User: An arginine near the end of a helix marks the site to discuss on this target, a bacterial Ner winged helix-turn-helix DNA-binding domain-containing protein. The binder is a nanobody, numbered sequentially along its chain.

Target: MATLQPPKKDAERRAWIKYQLELRGYNFASIARELGVDRSAPKSVFSKHYPKMERAIAERLGLTAEELWPERYPTGEQITRKRRSRQ

Starting nanobody: QVQLQQSGGGLVQAGGSLRLSCAASGRTESLLVLGWFRQAPGKEREFVGGINLLVGRTTYADSVRGRFTISRDDAKATVYLQMNSLKPEDTAVYYCATSKTFNGRWRPENFDIWGQGTQVTVSS

Co-folded model of the target and the binder:
């Protein structure tokens, strides 16, 4: 009986995300390298809204950033500007 | 290693229903997605529907939306395809396939673990 939703509490959610990534051969350092950011940068996603890192993590789990951090994405609002550009 | 064993299928009259099963064995915890595909004689294998195994979100091809439903029993490591309101054009060999990764596209070439296939025949 698998959990159908990520945990909502920050510490539990962080542990769950780490576990799911490791099962699939990912870790935060590898994600940072692919994004071209410092290897400590992914840590910030657990304390503040960081859309690029949120999407990178979610994509590796087959999810949207909103599914992992629903409290950070208001209903009906999406980051549509990012689909076209390197802004 | 992961293996998929399919069951269900058979002959049914138009308007009827069937439920297909896809039971996974082995190291299934790391699986991310499971897809159902079908191949009719003389046609290419096409996507029918799929499920994200972490959160249970399902997606369906337009041709089956509203008639087919994917569900699962995690205790049995089994995914089901409930097929209702069957039509003769649903006649095909049905396959389940699974993967640890997913690039957003439900294409057969993105899956390397496949069930053996099961025939579904819908008579008029």

What kind of evidence is there?

Advisor: All structures and binding outcomes here are predictions, with no measured affinities behind them. Each design swaps nanobody residues in the best sequence so far, called the reference, and is compared with it.

User: What do Ser30Ile in CDR1 and Asn52Phe in CDR2 do? The start has no reliable pose, so their old contacts are unknown.

Advisor: The design ranks better and becomes the reference. Ile30 hydrogen-bonds through its backbone to target Arg24, and Phe52 grazes target Gly62. Added hydrophobic surface may help the loops settle, though neither swap is isolated.

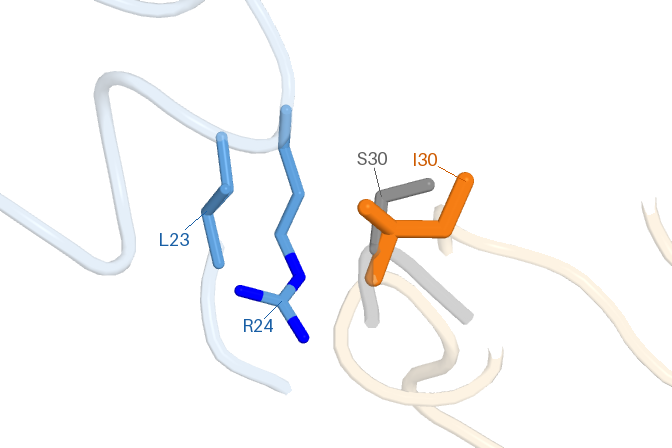
Ser30Ile beside target Leu23 and Arg24, with the old side chain gray, the new one orange and target residues blue. Here and below, any dashes link polar atoms that lie close in one sampled model; the text follows the consensus of the predictions, so the two can differ.

User: What about Arg27Phe in CDR1, where the arginine only brushes target Leu23?

Advisor: Predicted affinity is far lower, and no dependable pose emerges. Such a faint contact does not explain the loss; the arginine may support the loop's shape.

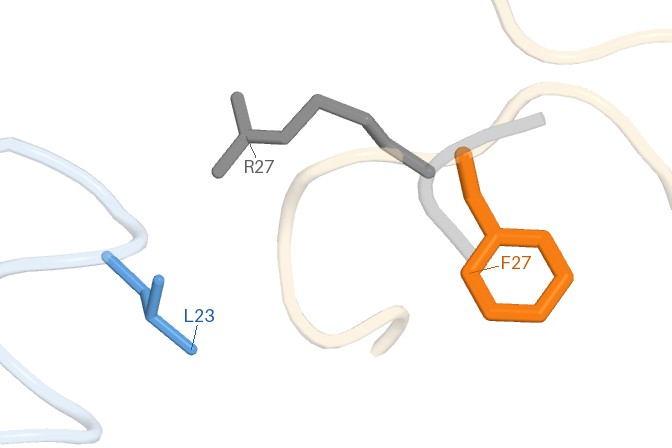
Arg27Phe near target Leu23, overlaid on the reference pose.

User: And Arg27Met with Ile30Trp and Leu31Lys? Arg27 grazes target Leu23, while the other two backbones bond to target Arg24.

Advisor: This ranks far worse, with its placement uncertain. Tryptophan might crowd the loop and lysine might repel the target arginine, but losing Arg27 could be enough.

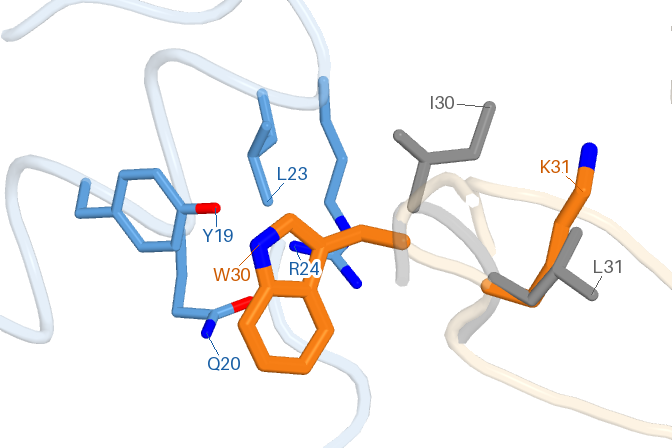
Ile30Trp and Leu31Lys near target Tyr19, Gln20, Leu23 and Arg24, overlaid on the reference pose.

User: Leu32 in CDR1 rests against target Arg24, Leu61 and Gly62, and Thr101 in CDR3 skims target Tyr26. How do Leu32Trp and Thr101Phe fare?

Advisor: The pair is predicted to be very harmful and yields no trustworthy pose. Tryptophan may be too large for the leucine's space, although the phenylalanine could also contribute.

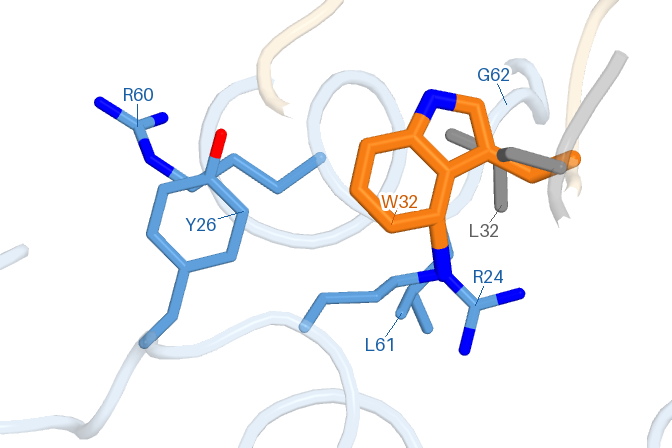
Leu32Trp among target Arg24, Tyr26, Leu61 and Gly62.

User: What of Val55Ile in CDR2 and Lys100Gln in CDR3? The valine lies against target Pro6 and Leu63, and the lysine hardly reaches target Arg24.

Advisor: They are predicted to be harmless, ranking about the same, so the reference stays. Ile55 keeps the valine's contacts, reaches target Glu67 and bonds through its backbone to target Gln5. Gln100 remains marginal. Extra contacts need not improve a prediction.

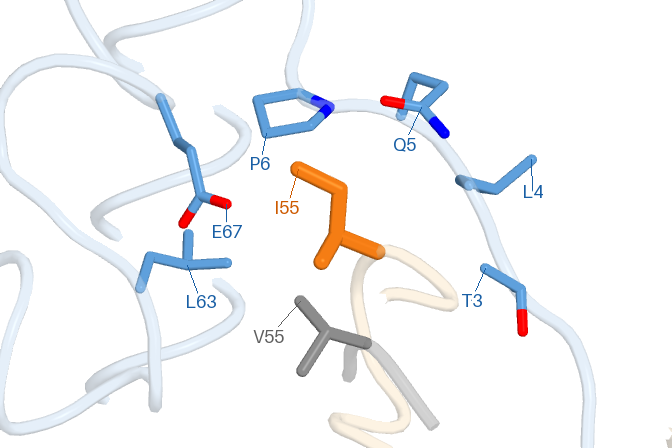
Val55Ile beside target Gln5, Pro6, Leu63 and Glu67.

User: Suppose Val55Ile comes with Ile30Thr. Val55 meets target Pro6 and Leu63, and Ile30 has its backbone bond to target Arg24.

Advisor: That design ranks worse and cannot be placed reliably. Since Val55Ile is tolerated in the previous design, suspicion falls on the smaller, more polar threonine.

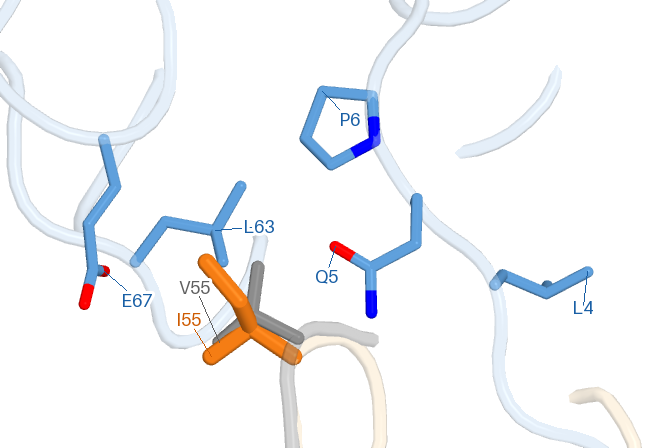
Val55Ile near target Pro6, Leu63 and Glu67.

User: And Val55Ile with Thr101Arg and Phe102Trp? Beyond the valine's same contacts, those CDR3 residues lightly touch target Tyr26 and Glu59, respectively.

Advisor: Predicted affinity is higher, and all three swaps enter the reference. Ile55 covers target Pro6, Leu63 and Glu67, Trp102 lies on target Gly62, and Arg101 has no consistent partner. A broad ring may suit the exposed backbone at a glycine, but the credit cannot be divided.

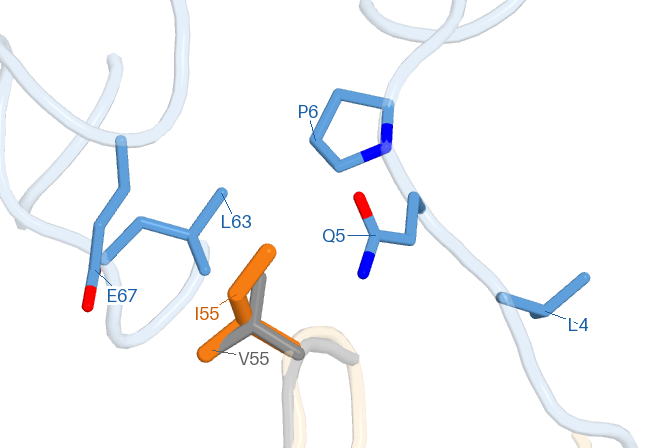
Val55Ile with target Gln5, Pro6, Leu63 and Glu67.

User: What happens with Leu32Thr alone? The leucine leans on target Arg24 and Leu61.

Advisor: It ranks far better and is carried forward. Thr32 still meets Leu61 and now hydrogen-bonds to Arg24. Binder Leu54 and Lys100 also close against that arginine, and binder Glu29 against target Leu23, while Ile30 loses its backbone bond. Threonine probably fits because it offers a hydroxyl to the arginine and a methyl for packing, in little space.

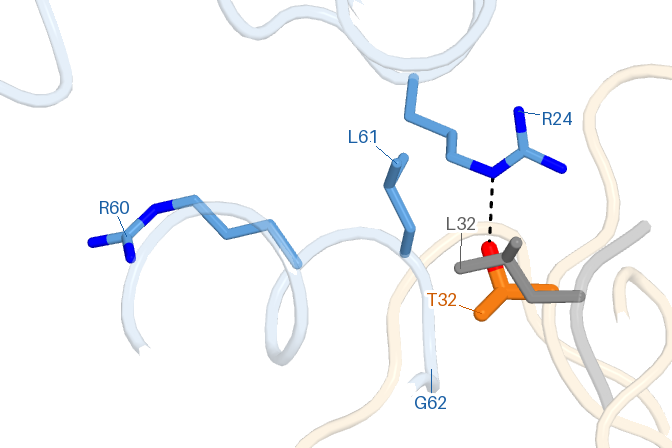
Leu32Thr beside target Arg24, Arg60, Leu61 and Gly62.

User: How about Leu31Lys and Lys100Arg? Leu31 bonds to target Arg24 through its backbone, and Lys100 lies against the same residue.

Advisor: Together they are predicted to be very harmful, leaving the pose unresolved. An added positive charge and a bulkier one may both sit poorly beside an arginine.

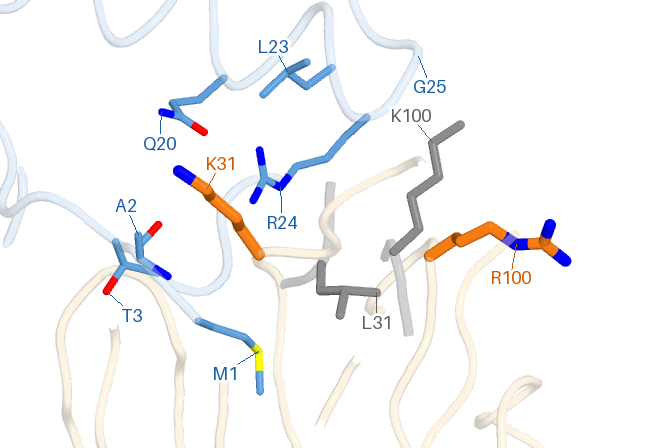
Lys100Arg and Leu31Lys near target Leu23, Arg24 and Gly25, overlaid on the reference pose.

User: Take Glu29Asp and Thr32Val in CDR1. Glu29 rests on target Leu23 with a backbone bond to target Arg24; Thr32 bonds to Arg24 and touches target Leu61.

Advisor: Predicted affinity is much lower. Asp29 only skims Leu23 and Arg24, and Val32 packs without hydrogen bonding. Binder Leu31 also loses its bond to Arg24, and binder Ile30 leaves Leu23. The shorter acid and the missing hydroxyl plausibly loosen the whole loop.

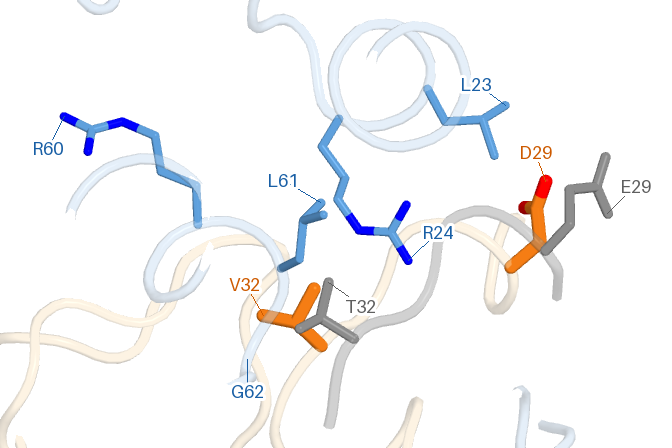
Thr32Val and Glu29Asp near target Leu23, Arg24 and Leu61.

User: What about Leu53Ala, Ile55Lys and Arg101Ser? Leu53, in CDR2, covers target Met1 and bonds through its backbone to target Thr3. Ile55 meets target Pro6, Leu63 and Glu67. Arg101 now bonds to the backbone of target Arg24 and rests on target Tyr26.

Advisor: The design ranks far worse. Ala53 has no lasting contact, Ser101 only grazes Tyr26, and Lys55 leaves Pro6, though it bonds to target Gln5. Lost packing at all three positions probably outweighs that bond.

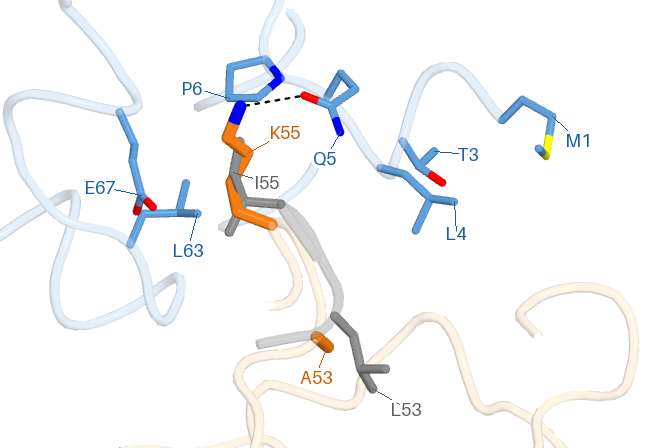
Ile55Lys and Leu53Ala near target Met1, Thr3, Gln5, Pro6 and Glu67.

User: And Thr32Gln, Phe52Gly and Lys100Leu? Thr32 bonds to target Arg24 and touches target Leu61, Phe52 now lies on target Gly62, and Lys100 on Arg24.

Advisor: Predicted affinity falls sharply, and no firm pose remains. Glutamine may be too long to replace threonine, while glycine removes a ring and makes CDR2 more flexible. The leucine's part is unclear.

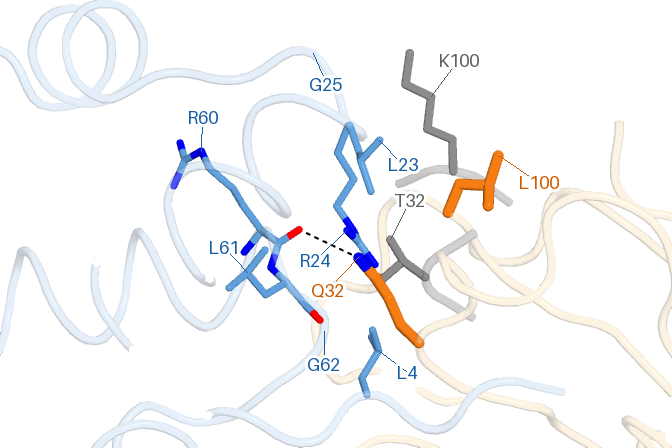
Thr32Gln and Lys100Leu near target Arg24, Gly25, Leu61 and Gly62.

User: In CDR1, Ile30 sits against target Leu23 and Leu34 just reaches target Met1. What do Ile30Phe and Leu34Ile do?

Advisor: They rank far worse. Both new residues keep those contacts, but binder Glu29 leaves Leu23, and binder Leu54 and Lys100 no longer pack on target Arg24. Leu54 gains contacts with target Leu4 and Leu63, suggesting that the ring or the altered branching shifts the fit.

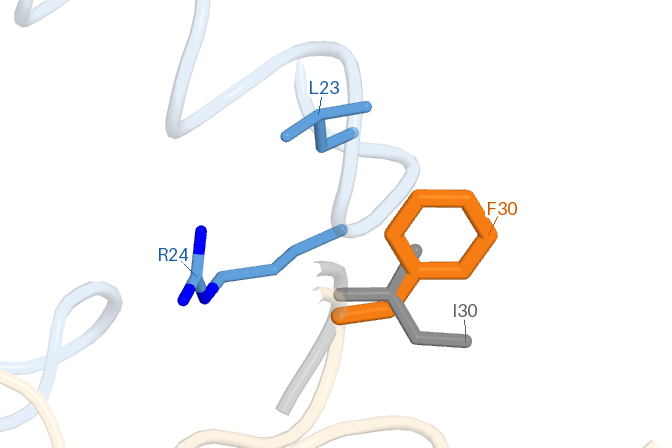
Ile30Phe beside target Leu23 and Arg24.

User: What of Thr32Ile and Lys100Ser? Both old residues meet target Arg24, the threonine by a hydrogen bond while also touching target Leu61.

Advisor: This pair is predicted to be very harmful. Ile32 packs against both target residues but has no hydroxyl, and Ser100 scarcely reaches Arg24. As with valine, the lost hydrogen bond is a likely cause, though a second swap again clouds the comparison.

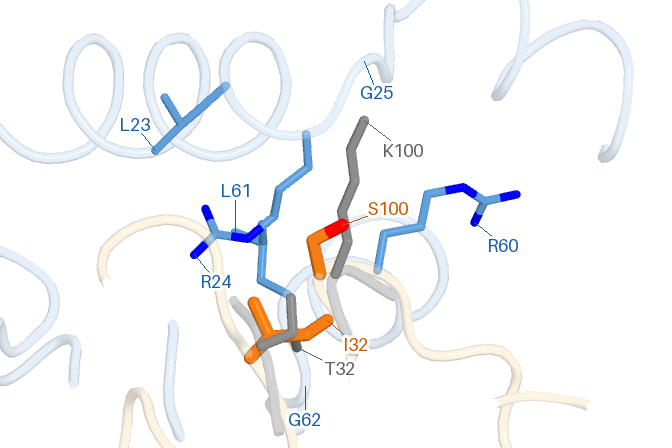
Thr32Ile and Lys100Ser near target Leu23, Arg24 and Leu61.

User: How do Glu29Leu and Leu54Asp fare? Glu29 contacts target Leu23 and Arg24, and Leu54 in CDR2 nestles among target Trp16, Gln20, Arg24 and Leu61.

Advisor: Predicted affinity is far lower, with no credible pose. Burying aspartate in a largely hydrophobic hollow is probably costly, and removing glutamate near the target arginine may add to that.

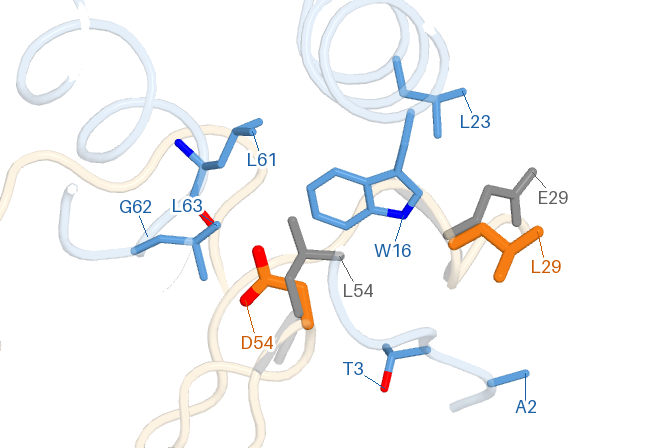
Leu54Asp and Glu29Leu near target Trp16, Leu23 and Leu61, overlaid on the reference pose.

User: And Leu31Met with Lys100Ile? Leu31 has its backbone bond to target Arg24, and Lys100 lies alongside that arginine.

Advisor: The swaps are predicted to be helpful, and both are kept. Met31 and Ile100 preserve those contacts. Binder Arg101 gains a bond to the backbone of target Gly25, while binder Leu54 leaves Arg24. Isoleucine may offer packing without charge repulsion, but methionine could share the credit.

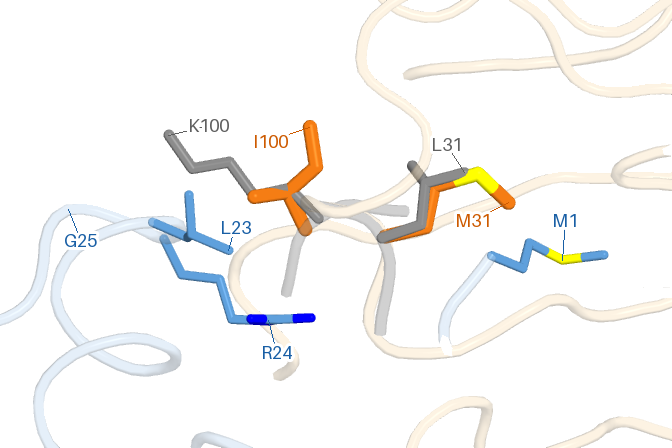
Leu31Met and Lys100Ile near target Met1, Leu23, Arg24 and Gly25.

User: Which design is best overall?

Advisor: That last one, which ranks far better than the start and has a confidently predicted interface. It carries Ser30Ile, Leu31Met, Leu32Thr, Asn52Phe, Val55Ile, Lys100Ile, Thr101Arg and Phe102Trp.

Final nanobody: QVQLQQSGGGLVQAGGSLRLSCAASGRTEIMTVLGWFRQAPGKEREFVGGIFLLIGRTTYADSVRGRFTISRDDAKATVYLQMNSLKPEDTAVYYCATSIRWNGRWRPENFDIWGQGTQVTVSS

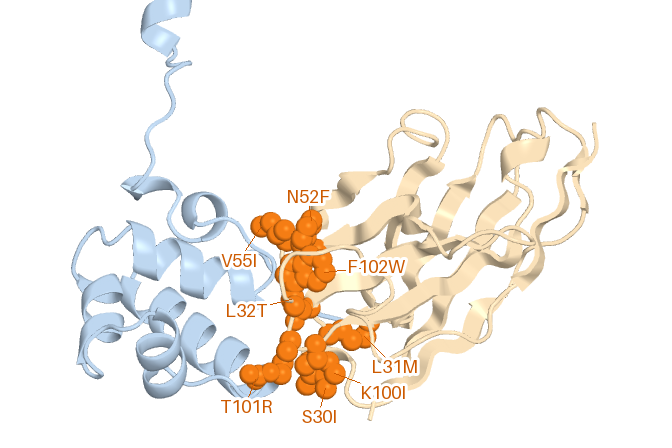
The whole final complex, with the target pale blue, the nanobody pale orange and side chains differing from the start as orange spheres.

User: So what does this target want from a binder?

Advisor: The predictions favor surrounding target Arg24. The clearest preference is a small hydrogen-bonding side chain, threonine, at binder position 32. Binder Glu29 and Met31 add backbone bonds, Ile100 supplies uncharged packing, and the long Arg101 reaches the target backbone at Arg24 and Gly25.

Hydrophobic side chains are favored around that center: binder Ile30 on target Leu23, Phe52 on target Gly62, Leu53 on target Met1, Leu54 among target Trp16, Gln20 and Leu61, and Ile55 on target Pro6 and Leu63. Binder Arg57 forms a salt bridge with target Glu67, and binder Thr28 and the framework hold the target's N-terminus, though no swap probes these.

The predictions argue against replacing binder Arg27. With less certainty, since the swaps come in groups, they also disfavor replacing Glu29, large rings at 30, lysine at 31, bulky or purely hydrophobic residues at 32, trimming 52, 53 or 101, and charge at 54 or 55.